Q: The target is the small ribosomal subunit protein bS6 from a Deltaproteobacteria bacterium, and the binder is a 69-residue minibinder. What should be known before the first trial?
Target sequence: MPREYETTFIVQPEISDEGAKAILARLDGVLDTAGATRLMCEDHGKRKLAFEIKKFHKGHYYTLMYLDKGKVVPELERSLRLDESILRFLTVQAAEDVADVEARKAAAAQAEVEQAKRAAERAAREAEEAEARREAEESGRGLTGDDDDFGGEERDEYSPRDDRARFGPPLDDDEEEGA
Starting binder sequence: SEEEAEEKYEEFMEYLRENASEEILEKVERLSEEEIKRLLARITDTPDEGDYDEIAEILADIILIRASQ

This is the structural model for those sequences.
């Protein structure tokens, strides 16, 4: 019976979305080559680090969940260790014996669909809030809308979605972002 | 084992008391001791097996991620 593992890894925060997708695809390839079963990958977003790593104060956190008989973990961790974009990683054994692999795969697939649904809902809400703020600024601020250098490339890359801090009244704005 | 899990938990918490900011320590202390012990018991052979400090630091981040979910 296979074991279930969770490998959490931190991607340095300046890596583009396309770069992060390439990293995930490479890890999926390692699993596939070893005959391991990929379950899902949780995207926890960009977060402040509890302890600074290599002068970064933030990182983009992922947790890859998979089933295997233990052979893949050294190969997966070797791939992570060789990638300079990965600040740190840790693998934990989530379950020692997975008796019903198909049930576990079905549960993970459902959870990954739910994750994608929540991410789409947050993105839609953020787009609506950004549009409403832009309209409020344009319609109410004829005198102040003319010098917007700070609004050019805004702070969106800082934390596209941390999972919940942005619900409720739109505070930010801006939260800046800074970078 | 239960005794091993308790020992790892105490080592982890001692590291945080000595090294983490007050804000981080407070957040970790709000979490269930049982949840922390479950994570510690599940750690496999790590890539930095000779450096407990690095393991404790990333584990603190993992714990805080789980708390925010």
């Amino acid at each position: 019976m296979p074991r279930e593992y969770e490998t959490t890894f931190i991607v340095q925060p300046e890596i583009s979305d396309e770069g992060a997708k390439a990293i995930l695809a490479r890890l999926d390839g390692v699993l596939d080559t070893a005959g391991a079963t990929r379950l899902m990958c949780e995207d926890h977003g960009k977060r402040k680090l509890a302890f600074e790593i290599k002068k970064f104060h933030k990182g983009h956190y992922y947790t890859l969940m998979y089933l295997d008989k233990g052979k893949v973990v050294p190969e997966l961790e070797r791939s992570l260790r060789l990638d300079e974009s990965i600040l740190r990683f840790l693998t934990v054994q989530a379950a020692e014996d997975v008796a019903d692999v198909e049930a576990r795969k079905a549960a993970a697939a459902q959870a990954e669909v739910e994750q994608a649904k929540r991410a789409a809902e947050r993105a839609a809400r953020e787009a609506e809030e950004a549009e409403a703020r832009r309209e409020a600024e344009e319609s109410g601020r004829g005198l102040t809308g003319d010098d917007d250098d700070f609004g050019g490339e805004e702070r969106d890359e800082y934390s596209p979605r941390d999972d919940r801090a942005r619900f409720g009244p739109p505070l930010d704005d801006d939260e800046e972002e800074g970078a | 084992s239960e005794e091993e899990a308790e020992e790892k938990y105490e080592e982890f918490m001692e590291y945080l008391r000595e090294n983490a900011s007050e804000e981080i320590l407070e957040k970790v202390e709000r979490l269930s001791e049982e949840e922390i012990k479950r994570l510690l018991a599940r750690i496999t052979d790590t890539p930095d097996e000779g450096d407990y400090d690095e393991i404790a630091e990333i584990l603190a981040d993992i714990i805080l991620i789980r708390a925010s979910q």

A: Structures and outcomes alike are computed, not measured: every binding label here comes from a predicted interface score.

Q: Trial 1 combines the mutations I43→W, I58→D and I65→E. In the starting binder, I43 sits in a loop against the target's L90. I58, in helix 4, packs on I10, R88, F89 and L90 of the target, and I65, near the end of that helix, lies against H44, R47 and Y61. How does the trio fare?

A: It ranks far worse, so the starting design stays the running best. The prediction no longer places the binder with confidence, so no new contacts can be read. A likely reason is that two acids replace greasy side chains, one of them at I58 among mostly hydrophobic neighbors. The three changes are not separated, so the bulky tryptophan may also contribute.

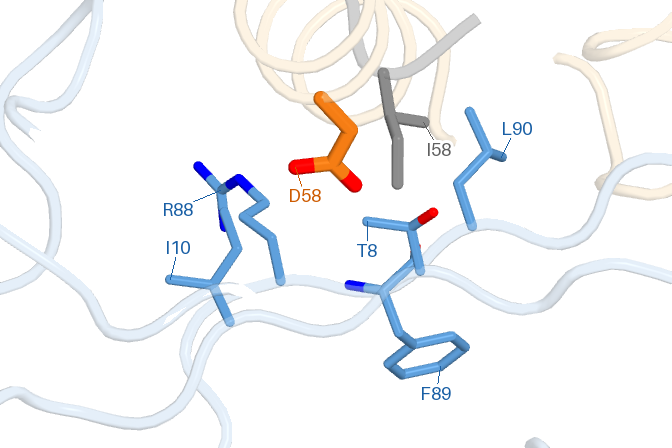
Close-up of the binder mutation I58→D, with the old side chain in gray, the new one in orange and target residues including I10, R88, F89 and L90 in blue. Each close-up shows one of several predicted models, with close polar atoms joined by dashes; the text goes by what most predictions agree on, which may be fewer bonds.

Q: Trial 2 moves to the other end of the interface, with L16→P, A20→L and I24→V. L16 in helix 1 and A20 in the following loop both pack on the target's F51, while I24 in helix 2 packs on A50. What is predicted?

A: The combination is predicted to impair binding severely, and the running best is unchanged. Again the binder's placement becomes uncertain, leaving no dependable contacts to compare. Proline fits poorly inside a helix, so L16→P may disturb the surface that meets F51. That is an inference, and the shares of the larger A20→L and the smaller I24→V stay unknown.

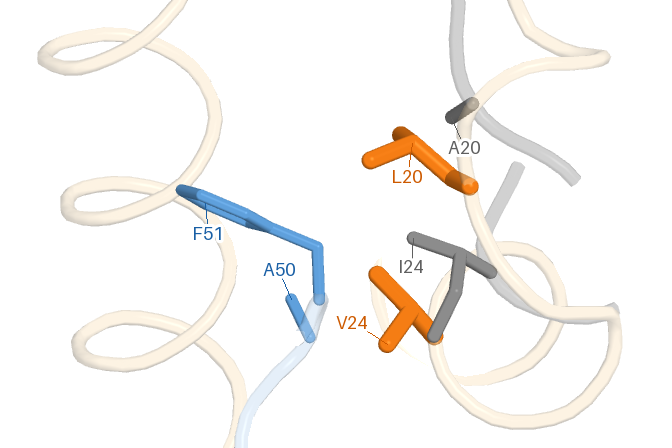
Close-up of the binder mutations A20→L and I24→V beside target residues A50 and F51.

Q: Trial 3 tries N19→M and I43→L. N19, at the end of helix 1, only grazes the target's F51; I43 packs on L90. Both replacements are hydrophobic. Does that pay off?

A: No, the pair ranks worse, though not by the wide margin of the earlier trials. The running best stays. Its pose is too uncertain to show what M19 or L43 touches. Leucine is as greasy as isoleucine, so lost hydrophobicity at 43 is not an obvious explanation, and the pair leaves the responsible mutation open.

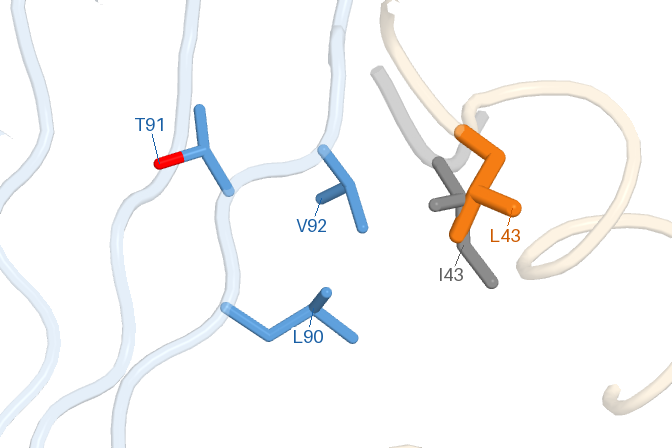
Close-up of the binder mutation I43→L near target residues L90, T91 and V92.

Q: Trial 4 takes E34→A, R42→Q and D51→N together. R42, at the end of helix 3, packs on the target's V92 and Q93 and shares a backbone-to-backbone hydrogen bond with Q93. E34 in helix 3 and D51 in a loop have no steady contact with the target. What happens?

A: The trio is computed to be highly favorable, ranking far better, and becomes the running best with all three mutations carried forward. Q42 keeps the packing on V92 and Q93 and the backbone bond. Elsewhere, the binder's I55 now packs on L90, although D45 comes close to the target's E77, a pairing of like charges. Perhaps uncharged glutamine suits the V92 and Q93 edge better than arginine, but the other two mutations also remove charge, and credit cannot be divided.

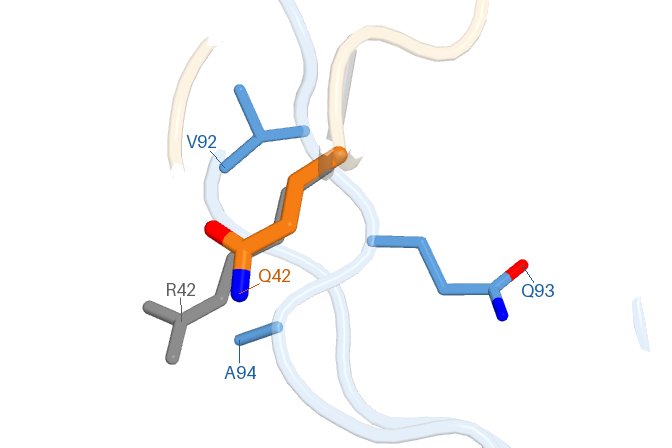
Close-up of the binder mutation R42→Q beside target residues V92, Q93 and A94.

Q: From that new running best, trial 5 makes I24→V and I65→L. I24 packs on the target's A50, and I65 on H44, R47 and Y61. Are such conservative swaps harmless?

A: Together they are predicted to be harmful, a plain step down, so neither is kept. V24 still packs on A50, and L65 still reaches H44 and R47 but loses Y61. The binder's Q69 gains a hydrogen bond to H44, while E54 no longer packs on R88 and I55 leaves L90. Valine's smaller size may weaken the packing around A50, but the trial does not isolate it from I65→L.

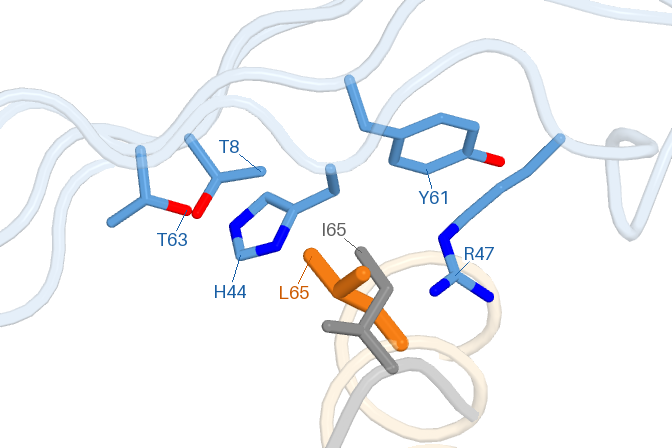
Close-up of the binder mutation I65→L near target residues H44, R47 and Y61.

Q: Trial 6 pairs K27→E in helix 2 with L31→I in the loop after it. Neither old residue steadily touches the target. Can such a pair matter?

A: It ranks better and becomes the new running best, so E27 and I31 are carried forward. Neither gains a steady target contact, and E54 even loses its backbone hydrogen bond to R88. The contacts therefore do not explain the improvement. An effect within the binder is possible, but the two mutations share whatever credit is due.

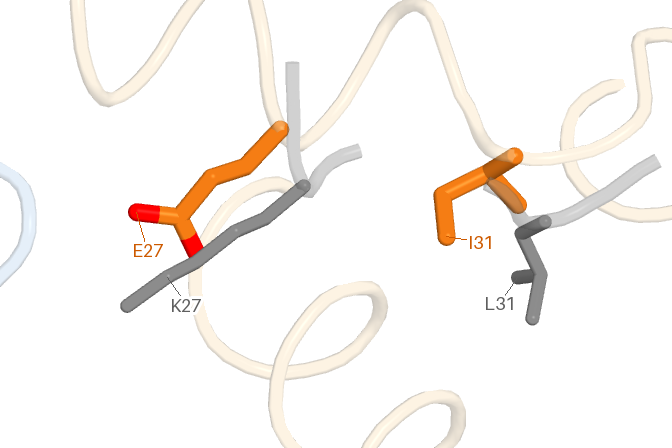
Close-up of the binder mutations K27→E and L31→I, with no target residue close enough to be drawn.

Q: Trial 7 changes I43→N and D61→V. I43 packs on L90. D61, on helix 4, packs on A50 and Y61, and its side chain hydrogen-bonds to Y61 and to the backbone of A50. What does exchanging greasy for polar at one site, and polar for greasy at the other, do?

A: The pair is computed to be strongly unfavorable, and the running best stands. No trustworthy arrangement remains from which to read new contacts. Valine cannot make the side-chain hydrogen bonds of D61, while asparagine is a polar replacement beside L90. Either loss could matter, and the trial does not tell them apart.

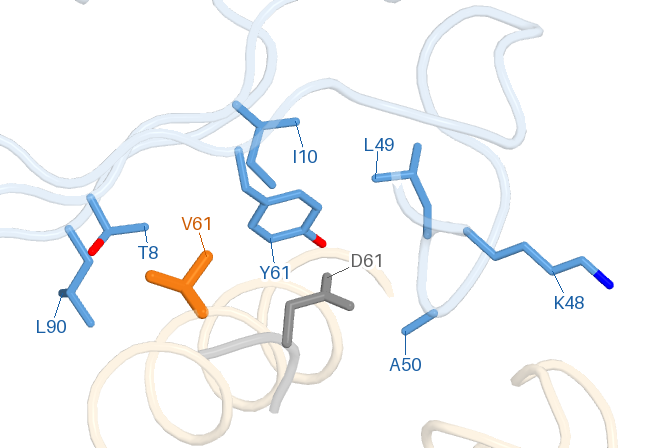
Close-up of the binder mutation D61→V near target residues A50 and Y61.

Q: Trial 8 brings A20→P, E57→T and L59→N. A20 packs on F51. E57, in helix 4, packs on F51 and R88 and forms a salt bridge with R88, and its near neighbor L59 packs on L90. What is the verdict?

A: Binding is predicted to be much impaired, so all three are dropped. The modelled complex loses its confident placement, and the new contacts are unreadable. Threonine has no negative charge to pair with R88, and asparagine is more polar than leucine beside L90. These are plausible contributors, with A20→P still unseparated from them.

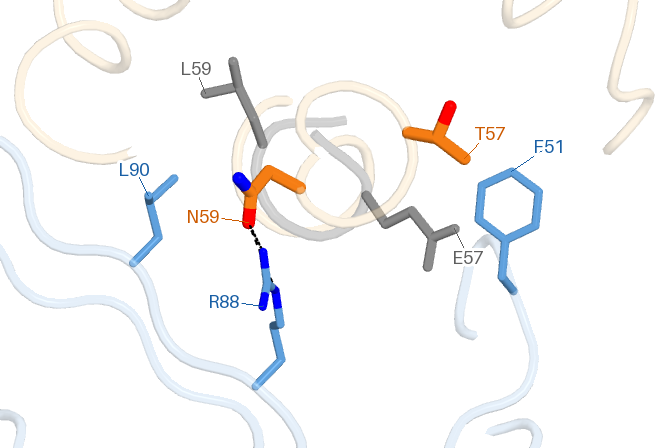
Close-up of the binder mutations E57→T and L59→N beside target residues F51, R88 and L90.

Q: In trial 9, E57→D keeps the negative charge on a shorter side chain, and Q69→R adds a positive charge at the binder's tail. E57 packs on F51 and R88 with a salt bridge to R88; Q69 has only slight contact with the target's E42 and H44. Is this gentler?

A: Not by the prediction: the pair ranks far worse, and the running best does not change. Yet D57 keeps its packing and the salt bridge, R69 gains one with the target's E42, and E54 regains a backbone hydrogen bond to R88. The contacts do not account for the drop. Aspartate's shorter reach might fit less well, but Q69→R could equally be involved.

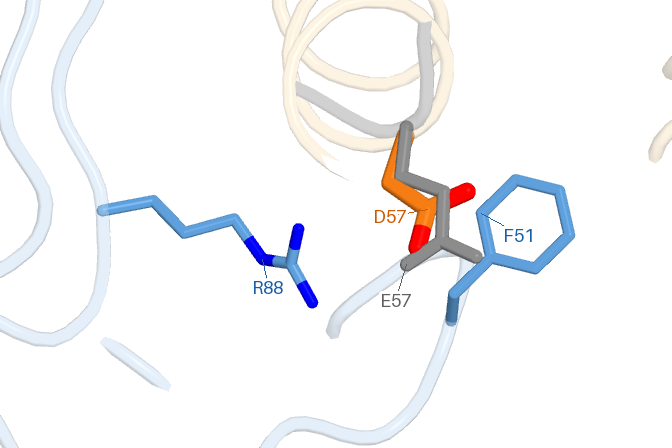
Close-up of the binder mutation E57→D beside target residues F51 and R88.

Q: Trial 10 sets D45→P, E57→K and L64→K. D45, in a loop, lies near the like-charged E77 of the target. E57 has its packing on F51 and R88 and its salt bridge with R88, while L64 in helix 4 barely meets R47. What follows?

A: The set is predicted to be very harmful and is not carried forward. K57 still packs on F51 and R88, but its positive charge now faces another positive charge, a likely penalty. P45 only skims E77, and K64 packs on A50. Around F51 the contacts shift: L16 and A20 let go, while I24 and E27 move in and I24 leaves A50. The charge reversal is the clearest suspect, not a proven sole cause.

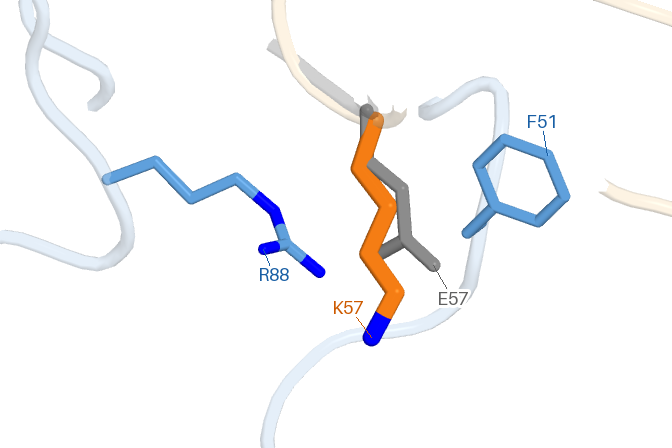
Close-up of the binder mutation E57→K beside target residues F51 and R88.

Q: Trial 11 returns to E57→D, now with I62→H. E57 packs on F51 and R88 and salt-bridges R88; I62, in helix 4, packs on the target's T8 and L90. How does this pairing rank?

A: Far worse, leaving the running best in place. This time the binder cannot be positioned reliably, so neither new side chain has contacts to report. Histidine is more polar than isoleucine and may suit the space by T8 and L90 poorly. E57→D is again part of a losing combination, but again not tested alone.

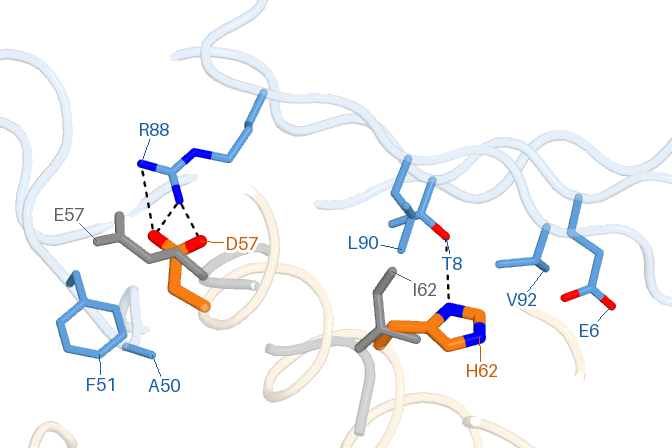
Close-up of the binder mutations E57→D and I62→H near target residues T8, F51, R88 and L90.

Q: Trial 12 joins A20→V, L64→R and I65→L. A20 packs on F51, L64 barely meets R47, and I65 packs on H44, R47 and Y61. Does the extra reach of arginine help?

A: The combination is computed to be highly unfavorable, so the running best holds. On paper the contacts look good: V20 stays on F51, L65 keeps all three partners, and R64 packs on A50 while its side chain hydrogen-bonds to the backbone of K48. They do not explain the result. One possibility is that a new positive charge is unwelcome near R47 and K48, but that remains a guess among three mutations.

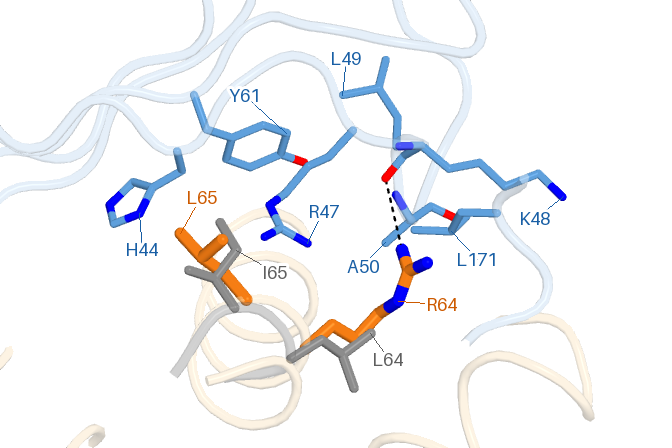
Close-up of the binder mutations L64→R and I65→L near target residues H44, R47, K48, A50 and Y61.

Q: Trial 13 has I65→L once more, this time with I63→L. I65 packs on H44, R47 and Y61, whereas I63, also in helix 4, has no steady target contact. Where does that lead?

A: The pair is predicted to improve binding, a plain gain, and becomes the running best with L63 and L65 carried forward. L65 keeps H44 and R47 but gives up Y61; L63 still touches nothing steadily. D61 gains packing on I10 and loses it on A50, I58 leaves F89, and L59 leaves L90. With more packing lost than gained, the contacts do not explain the improvement. Leucine at 65 is at least compatible with it, since it stays hydrophobic.

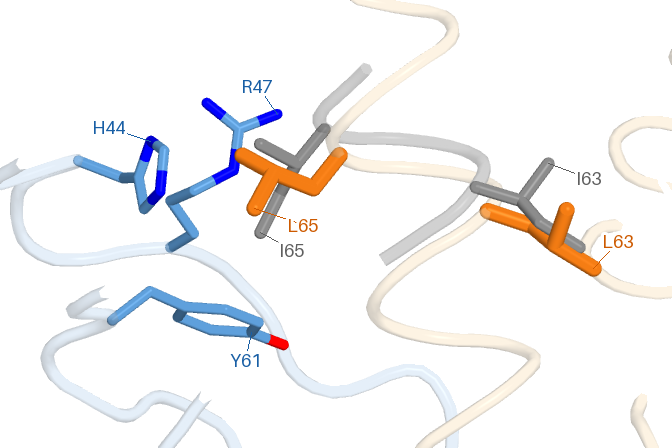
Close-up of the binder mutations I63→L and I65→L near target residues H44, R47 and Y61.

Q: Trial 14 tests L39→Y, I62→H and L65→N on that design. L39 in helix 3 just grazes V92, I62 packs on T8 and L90, and L65 packs on H44 and R47. What do these more polar side chains do?

A: They rank far worse as a group, and the running best is retained. H62 loses steady contact with the target, as does Y39, while N65 swaps its packing for a hydrogen bond to R47. Nearby, E57 loses the salt bridge with R88 and turns to L49 and the backbone of A50. Lost hydrophobic packing at 62 and 65 is a reasonable explanation, though the group leaves their shares unsettled.

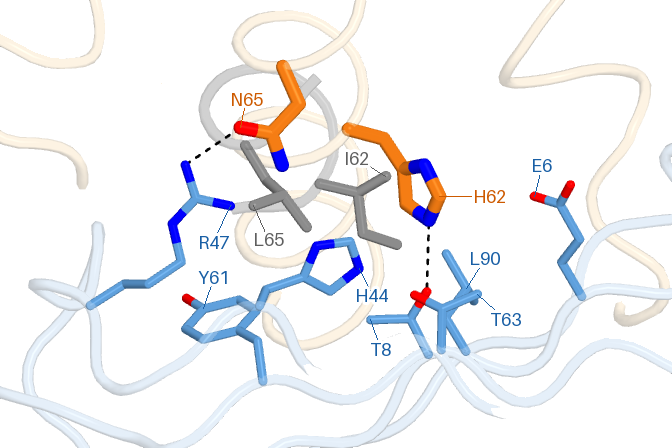
Close-up of the binder mutations I62→H and L65→N near target residues T8, H44, R47 and L90.

Q: Trial 15 uses E26→S in helix 2, plus D53→P and A60→V in helix 4. E26 and D53 have no steady target contact, and A60 only brushes A50 and F51. Does valine's added bulk count?

A: The set is predicted to be harmless, ranking about the same, and the running best is not replaced. V60 now packs on A50 and F51, P53 skims R88, and S26 remains clear of the target. E54 and E57 gain contact with R88 and L59 with L90, but Y15 and L16 leave F51. Those gains and losses may offset one another.

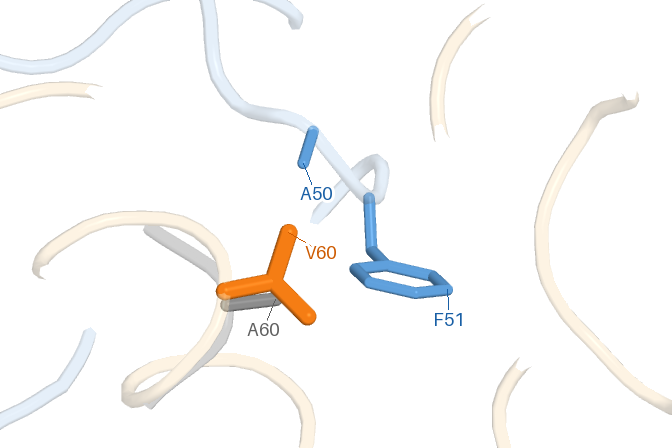
Close-up of the binder mutation A60→V beside target residues A50 and F51.

Q: Trial 16 pairs E7→A in helix 1 with E26→S in helix 2. Neither glutamate steadily touches the target. Is there any effect?

A: Essentially none: the design ranks level with the running best, which stays as it was. A7 and S26 also lack steady target contacts, which fits the neutral result.

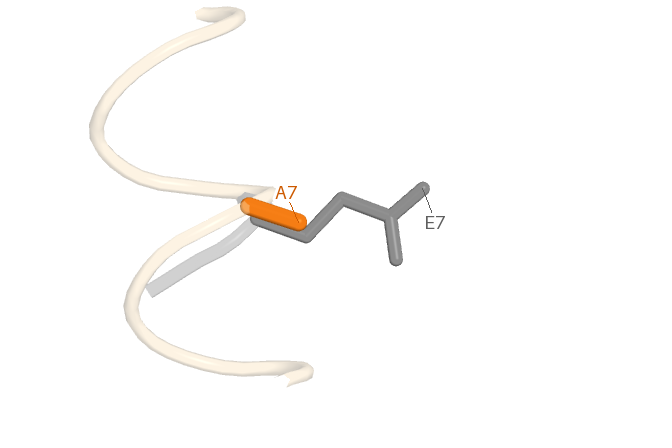
Close-up of the binder mutation E7→A, with no target residue close enough to be drawn.

Q: Which design finishes as the overall best, and what does it carry?

A: It is the design from trial 13, with K27→E, L31→I, E34→A, R42→Q, D51→N, I63→L and I65→L. It ranks far better than the start, with a confidently predicted interface.
Final binder sequence: SEEEAEEKYEEFMEYLRENASEEILEEVERISEAEIKRLLAQITDTPDEGNYDEIAEILADILLLRASQ

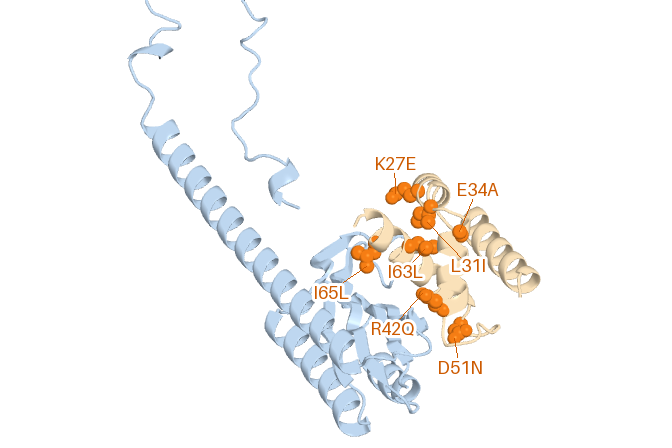
The whole final complex, with the target in pale blue, the binder in pale orange and the side chains that differ from the start as orange spheres.

Q: What does this target want from a binder?

A: The predictions favor a hydrophobic core in helix 4: isoleucine at 58 and 62, facing I10, T8 and L90, with isoleucine or leucine at 65 beside H44 and R47. Polar or acidic replacements there appear only in losing combinations. I43 also belongs against L90; tryptophan, asparagine and even leucine sit in losing sets, though never alone.

Around that core, the favored polar partners are specific. Glutamate at 57 pairs with R88, and its threonine, lysine and aspartate versions all occur in far worse combinations. Aspartate at 61 offers hydrogen bonds to Y61 and the A50 backbone that valine cannot. Glutamine at 42 is compatible with the V92 and Q93 edge and part of the largest gain.

Near F51 and A50, the predictions favor keeping L16, the small A20 and I24, as every combination that alters them loses. They also advise caution about placing a positive charge at 64, since both lysine and arginine there accompany large losses. Away from the target, changes can be neutral or even helpful, but the contacts do not say why. Because most mutations are tested in company, these are leanings to test singly, not settled rules.